The binder, an antibody Fv, covers a patchwork of strands and loops on a DUF4143 domain-containing protein from Gammaproteobacteria. This surface mixes charged side chains, aromatic rings and exposed backbone. All structures here, and all gains, losses and ties in binding, are computed rather than measured.

Target sequence: MSISRQTVDQYLYEFDQSYQVTYVNYSRANELTDAQLLLTLERGCERKTFAFSQPHFSDVDKNLIASHGLYIAAIKSSPLAPNRVEVGDIEGGFSYFSAKNVKNITPTA

Starting design: VH: EVQLVQSGAEVKKPGSSVKVSCKASGYTVDKYHIHWVRQAPGQGLEWIGYIYMGNGKTKYAQKFQGRVTLTSDKSTSTAYMELSSLRSEDTAVYYCARFNVHYPKKNVWGQGTTVTVSS VL: DIQMTQSPSSLSASVGDRVTITCRASEHIDDFLSWYQQKPGKVPKLLIYNADDLQEGVPSRFSGSGSGTDFTLTISSLQPEDVATYYCQHLDEDGATFGQGTRLEIK

Computed backbone of the complex, before any changes:
Amino acid sequence: MSISRQTVDQYLYEFDQSYQVTYVNYSRANELTDAQLLLTLERGCERKTFAFSQPHFSDVDKNLIASHGLYIAAIKSSPLAPNRVEVGDIEGGFSYFSAKNVKNITPTA
Amino acid sequence: EVQLVQSGAEVKKPGSSVKVSCKASGYTVDKYHIHWVRQAPGQGLEWIGYIYMGNGKTKYAQKFQGRVTLTSDKSTSTAYMELSSLRSEDTAVYYCARFNVHYPKKNVWGQGTTVTVSS
Amino acid sequence: DIQMTQSPSSLSASVGDRVTITCRASEHIDDFLSWYQQKPGKVPKLLIYNADDLQEGVPSRFSGSGSGTDFTLTISSLQPEDVATYYCQHLDEDGATFGQGTRLEIK
């Protein structure tokens, strides 16, 4: 089953289809670290890398690697549940995954 | 930027079929839904169904089940709506549109195709 | 299927008036509701998405509110160019549903 639509608080990043996902790395949780997903988007020489903690993938048969155009959105939360993020496809308007948080870890030049 | 361009107006007799095309112009990928909506003269908007361009999956409004067929050609970024057993009440403007569930601000309509059904 | 009921069906108001149009869903739809404006001979234009988010390029006199089953489109100060028919729309993975429309005229 796909993840049901979530109420968006704010679109944190909107990468049009000139950006392509070039790198995805998933690390499972262990005793010392939480699960993490790394995601890199590129446009020409421009490169952006994000780290997502505790990702939860939607049950879609769509490939994230080599995809074009993504949004990263903050999801409205309850007082008892911290802010969350959702990553989805701008053109198709579907969710790839949600996560506890996101950090922009793009290396400085 | 992205536009949906539909085929031209059609005049049809009762009992016949019509096939309307909807082509996405500009750069697109195949990860989107094409919805079909009609509007009879002086009437409101009526949803017909959608097709997912990625795999051809369709959904239809209950009212149109059995009379409408939605198809696609990914190589040309074109969706088609075929409506059979036409009646005069099928006279309407037929729109294709891209509606996005998780990203609703990406919203694009075709220009509409007038279908007239008369003896 | 979800039903969307708009009221009023038609409305006549003066330039400068505050105009309110409502939409009721037959079941809870969170904030997954959009408002469209359609002028004669034109395609519908998205005004509001996610119940209260203003689409880029839409004048700030338009606003939306509500969640769950009851939603409102407000025009804070009616302008002559706002003469149109307005539709609410719910959208989910099973498709779209439109309200029956509200015709807005200048008195």

Binder residues are marked HC (heavy chain) or LC (light chain); unmarked residues belong to the target. Numbering is sequential along each chain. Each mutant is compared with the parent sequence, the best design so far.

## Mutant 1

What is the expected affinity change for LC Phe32Leu/Tyr49Ser?

Prediction: A large decrease. In the parent sequence, LC Phe32 rests against Arg5 and Gln6, while framework residue LC Tyr49 grazes Tyr11. With both rings gone, the mutant cannot be placed reliably on the target, and neither mutation can be blamed individually.

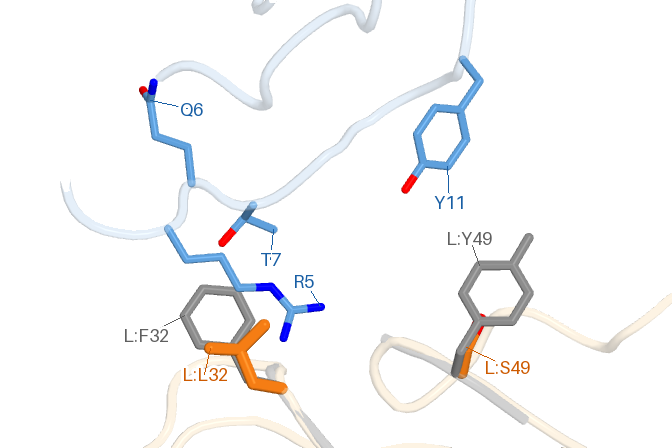
LC Phe32Leu/Tyr49Ser is overlaid on the parent pose near Arg5, Gln6, Thr7 and Tyr11, with old side chains gray, new ones orange and target residues blue. Only one of the repeated predictions is pictured each time, with dashes for its possible hydrogen bonds; the text counts only contacts that most of the models share.

## Mutant 2

By your best estimate, does LC Asp53Lys strengthen, weaken or preserve binding?

Prediction: It strengthens binding. LC Asp53, in CDR-L2, has no stable partner, whereas lysine forms a salt bridge with Asp9 and hydrogen-bonds to its backbone. A long, positive side chain probably suits this acidic spot. The mutant becomes the parent sequence.

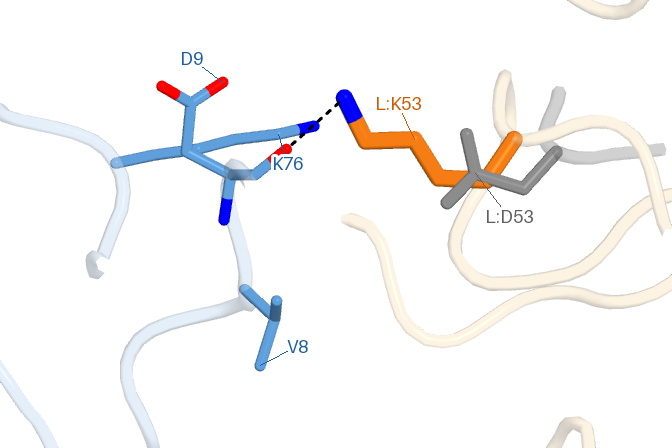
LC Asp53Lys is shown with Val8, Asp9 and Lys76.

## Mutant 3

Would you expect LC Ala96Ser to improve or spoil binding?

Prediction: It seems to do neither. This CDR-L3 position makes no lasting target contact with either side chain, so the added hydroxyl appears to have little to offer. The parent sequence stays.

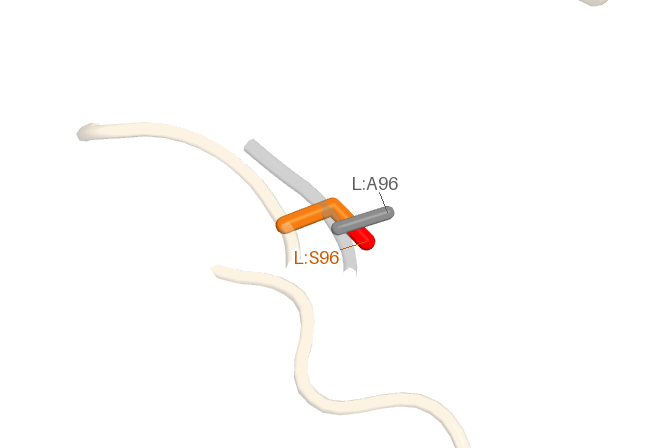
LC Ala96Ser is shown, with no target residue close enough to draw.

## Mutant 4

Is LC Phe32Thr predicted to strengthen or weaken binding?

Prediction: Neither; binding stays about the same, and the mutation is dropped. The ring lies against Arg5 and Thr7, while threonine only brushes Arg5. The ring thus looks dispensable, which casts suspicion on LC Tyr49Ser, or the combination, in Mutant 1.

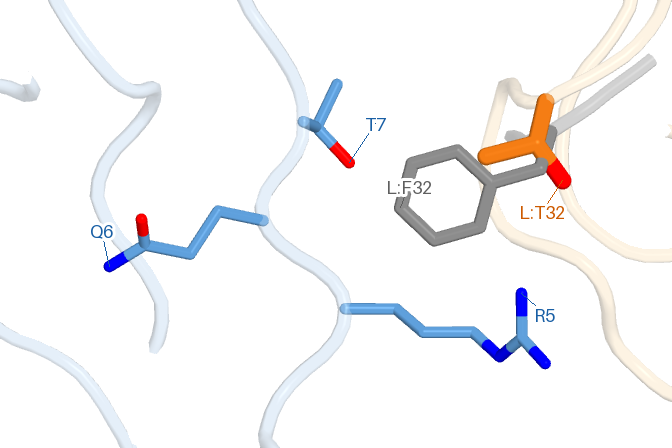
LC Phe32Thr is shown with Arg5, Gln6 and Thr7.

## Mutant 5

What affinity change is expected for HC Tyr52Phe with LC Tyr49Phe/Asn50Asp?

Prediction: A decrease, so the parent sequence stands. LC Asp50 gains a salt bridge to Arg5, and LC Phe49 keeps the contact with Tyr11. However, HC position 52 loses its faint touch on Lys62, and HC His102 and HC Lys105 both lose contacts with Tyr11. Those losses may outweigh the new bridge, though no single cause is isolated.

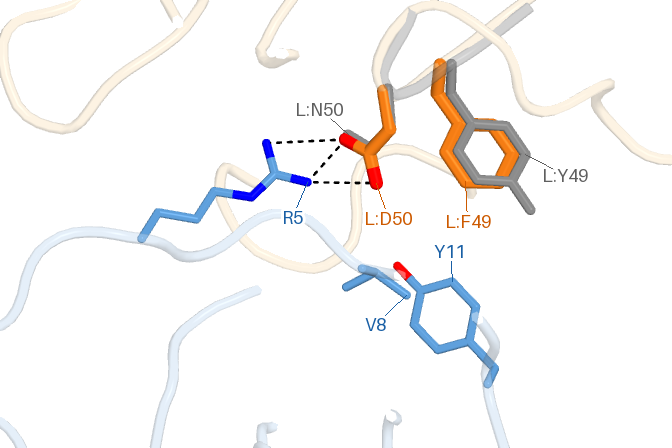
LC Tyr49Phe/Asn50Asp is shown with Arg5, Val8 and Tyr11.

## Mutant 6

Can you estimate whether HC Lys105Asn strengthens, weakens or preserves binding?

Prediction: It weakens binding greatly. This CDR-H3 lysine lies along Tyr11 and forms a salt bridge with Glu14. The mutant yields no dependable binding pose and is discarded. Short, neutral asparagine presumably supplies neither the reach nor the charge.

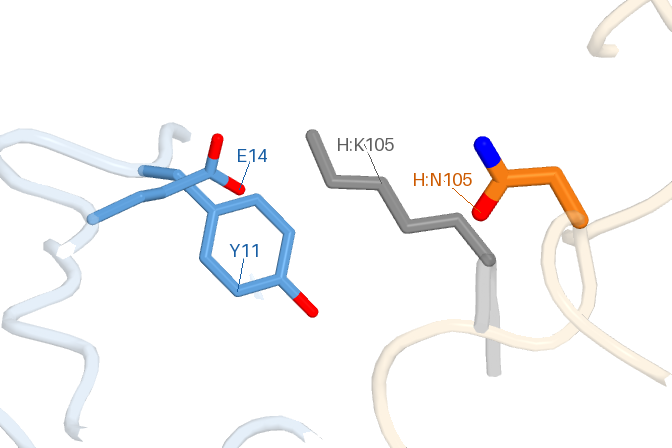
HC Lys105Asn is shown with Tyr11 and Glu14.

## Mutant 7

Is HC His33Ser expected to improve or spoil binding?

Prediction: Apparently neither. The histidine only skims Gly92, and serine has no stable contact, so little seems to be at stake. Elsewhere, light-chain hydrogen bonds to Arg5 appear and one to Ser4 disappears. The parent sequence is kept.

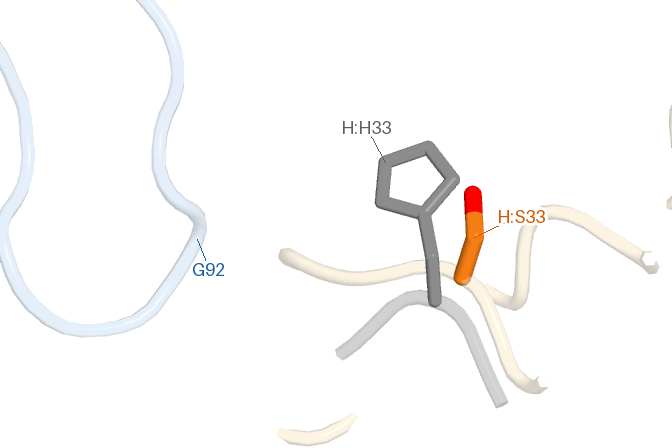
HC His33Ser is shown with Gly92.

## Mutant 8

Is HC Asn100Glu predicted to strengthen or weaken binding?

Prediction: It weakens binding sharply and is rejected. HC Asn100 hydrogen-bonds to the backbone of Ile90 and Glu91. Glutamate sits against Gly92 and Gly93 but loses those bonds. The likely reason is that a carboxylate cannot donate hydrogen bonds as an amide does, and its charge may also clash with Glu91.

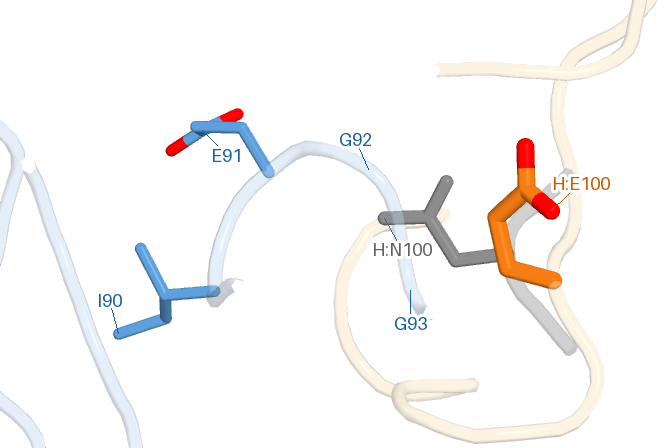
HC Asn100Glu is shown with Ile90, Glu91, Gly92 and Gly93.

## Mutant 9

What is the expected affinity change for HC His102Arg with LC Phe32Gln?

Prediction: An increase, giving a new parent sequence. HC Arg102 keeps the histidine's main-chain hydrogen bonds to Tyr11 and Gly93 and its contact with Phe94. It leaves Ser95 but adds a salt bridge to Glu86 and a hydrogen bond to the Gln6 backbone. LC Gln32 trades the ring's contacts for a slight touch on Thr7. Arginine's reach and charge are the more plausible source of the gain, although the mutations are not tested separately.

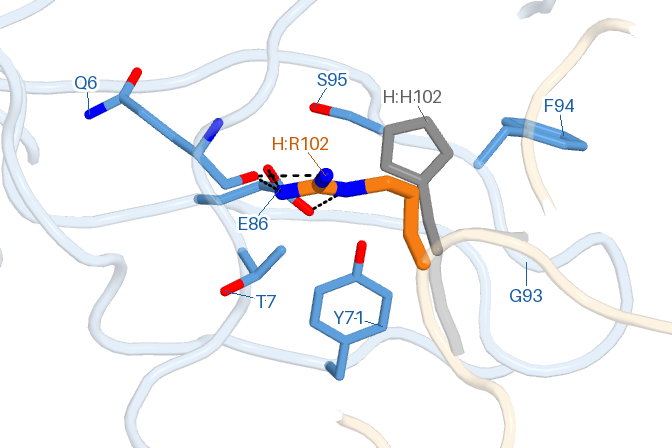
HC His102Arg is shown with nearby residues including Gln6, Glu86, Gly93 and Phe94.

## Mutant 10

By your estimate, does HC Asn100Gly/Val101Pro/Tyr103Phe strengthen, weaken or preserve binding?

Prediction: It weakens binding severely and is not kept. HC Gly100 loses the hydrogen bonds to the Ile90 and Glu91 backbone. HC Pro101, lacking a backbone NH, loses valine's main-chain bond to Gly93. HC Phe103 still nestles among Tyr11, Glu14, Tyr71 and Ile90 but has no hydroxyl for Glu14. The pose shifts, and any of these losses could contribute.

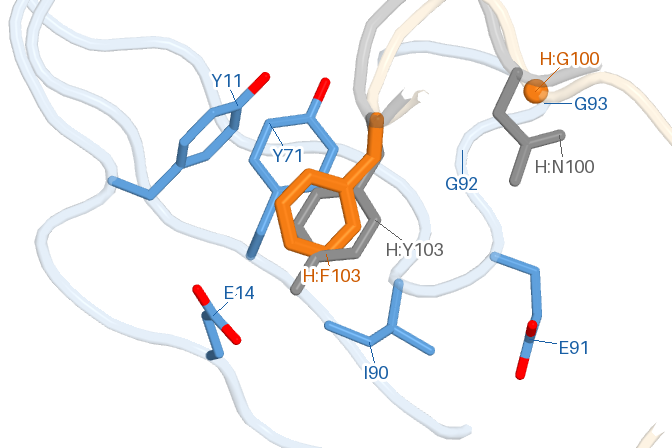
HC Asn100Gly/Tyr103Phe is shown with Tyr11, Glu14, Tyr71 and the stretch from Ile90 to Gly93.

## Mutant 11

Would you expect HC Asp30Thr to improve or spoil binding?

Prediction: It spoils binding badly, so the parent sequence remains. Neither side chain contacts the target consistently. HC Tyr27 slips off His68 and LC Tyr49 settles against Tyr11, but the contacts do not explain so large a drop.

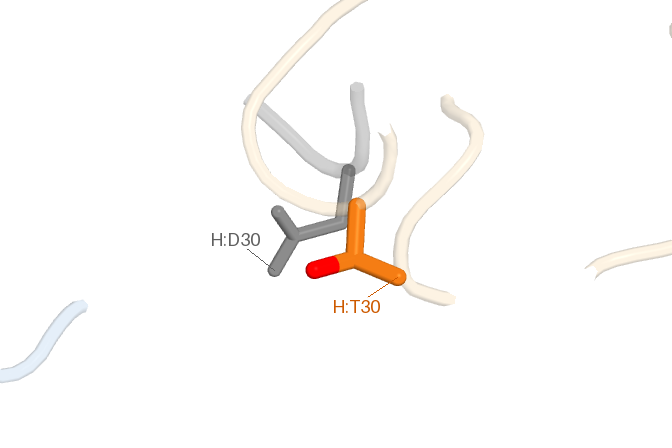
HC Asp30Thr is shown, with no target residue within drawing range.

## Mutant 12

Is HC Tyr27Phe with LC Asp31Glu predicted to strengthen or weaken binding?

Prediction: Neither, and the pair is set aside. LC Glu31 reproduces aspartate's hydrogen bond to Thr7 and salt bridge to Lys76. HC Phe27 gives up tyrosine's contacts with Gln17 and His68, suggesting that these contribute little.

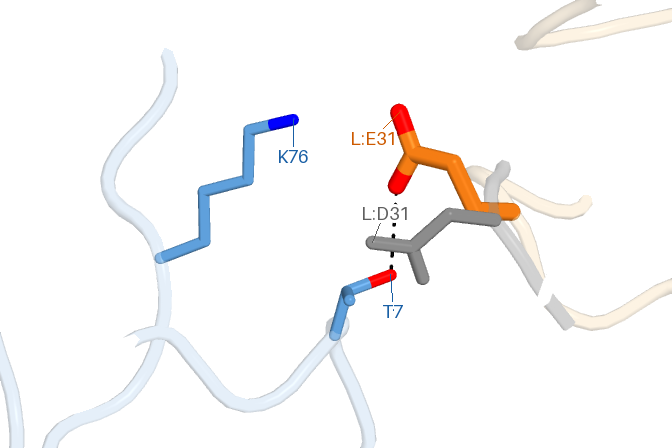
LC Asp31Glu is shown with Thr7 and Lys76.

## Mutant 13

What affinity change is expected for HC Thr28Tyr with LC Asp30Tyr/Asp31Arg?

Prediction: None to speak of. HC Tyr28 gains a hydrogen bond to His68, while LC Tyr30 leans on Arg5 as aspartate does. LC Arg31 exchanges the Thr7 hydrogen bond and Lys76 salt bridge for a bridge to Asp9. Gains and losses may cancel, and the parent sequence is unchanged.

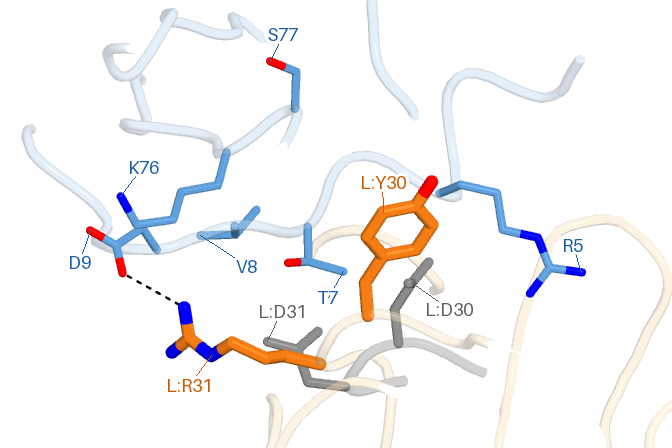
LC Asp30Tyr/Asp31Arg is shown with nearby residues including Arg5, Thr7, Asp9 and Lys76.

## Mutant 14

What is your estimate for LC Asp94Asn: does it strengthen, weaken or preserve binding?

Prediction: It preserves binding. Neither residue engages the target from this CDR-L3 position, which probably explains why the charge matters little. The mutation is not carried forward.

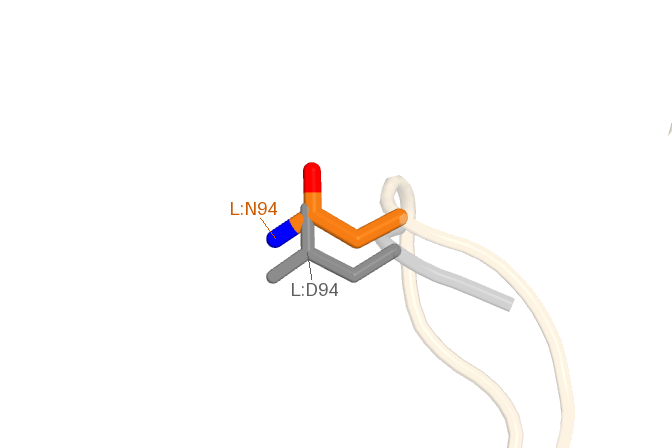
LC Asp94Asn is shown, with no target residue near enough to appear.

## Mutant 15

Is HC Tyr27Gly/Phe99Leu with LC Asp31Glu expected to improve or spoil binding?

Prediction: It improves binding and becomes the parent sequence. HC Gly27 abandons Gln17 and His68, while neighboring HC Thr28 gains hydrogen bonds to Glu91 and HC Arg98 loses its salt bridge there. HC position 99 has no stable target contact before or after. LC Glu31 adds a main-chain hydrogen bond to Thr7 and touches Lys76 without the salt bridge. Glycine may let CDR-H1 settle against Glu91, but the credit cannot be assigned to one mutation.

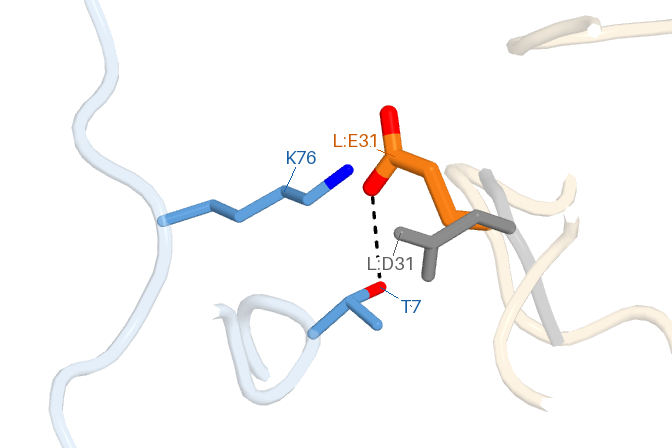
LC Asp31Glu is shown beside Thr7 and Lys76.

## Mutant 16

Is LC Asp30Asn/Glu93Tyr predicted to strengthen or weaken binding?

Prediction: Neither; binding is about the same, and the parent sequence is retained. LC Asn30 turns a glancing contact into a hydrogen bond with the Arg5 backbone, and LC Tyr93 reaches Ser4, which glutamate does not. These contacts appear to add little.

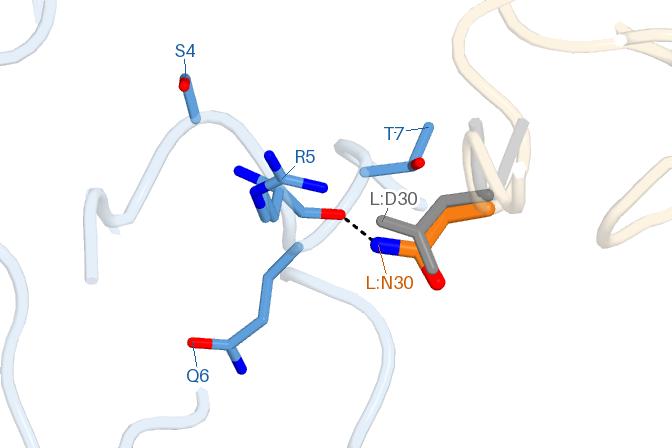
LC Asp30Asn is shown with Ser4, Arg5, Gln6 and Thr7.

## What the predictions favor

The best design is Mutant 15, carrying HC Tyr27Gly/Phe99Leu/His102Arg and LC Asp31Glu/Phe32Gln/Asp53Lys. It has a confidently modelled interface and is predicted to bind far better than the starting design.

Final design: VH: EVQLVQSGAEVKKPGSSVKVSCKASGGTVDKYHIHWVRQAPGQGLEWIGYIYMGNGKTKYAQKFQGRVTLTSDKSTSTAYMELSSLRSEDTAVYYCARLNVRYPKKNVWGQGTTVTVSS VL: DIQMTQSPSSLSASVGDRVTITCRASEHIDEQLSWYQQKPGKVPKLLIYNADKLQEGVPSRFSGSGSGTDFTLTISSLQPEDVATYYCQHLDEDGATFGQGTRLEIK

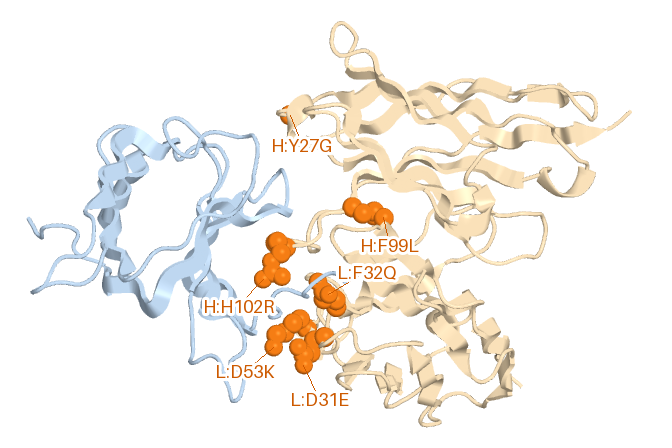
The final complex shows the target in pale blue, the binder in pale orange and side chains that differ from the start as orange spheres.

The predictions favor long, positive side chains facing the target's acids: LC Lys53 at Asp9, HC Lys105 at Glu14 and, on less direct evidence, HC Arg102 at Glu86. CDR-H3 appears to carry the interface, with the HC Asn100 amide bonding to the backbone of Ile90 and Glu91, and the HC Tyr103 ring sitting among Tyr11, Tyr71 and Ile90 while its hydroxyl meets Glu14. Around this core, HC Thr28 and HC Tyr32 hydrogen-bond to Glu91, and LC Glu31 to Thr7.

The same predictions argue against shortening and neutralizing HC Lys105, placing an acid at HC position 100, or stripping several hydrogen-bonding groups from CDR-H3 at once. HC Asp30, which forms a salt bridge with Lys62 in the final model, is best kept, as is probably LC Tyr49. Rings seem optional at HC position 27 and LC position 32, and the changes tried in CDR-L3 bring no predicted benefit.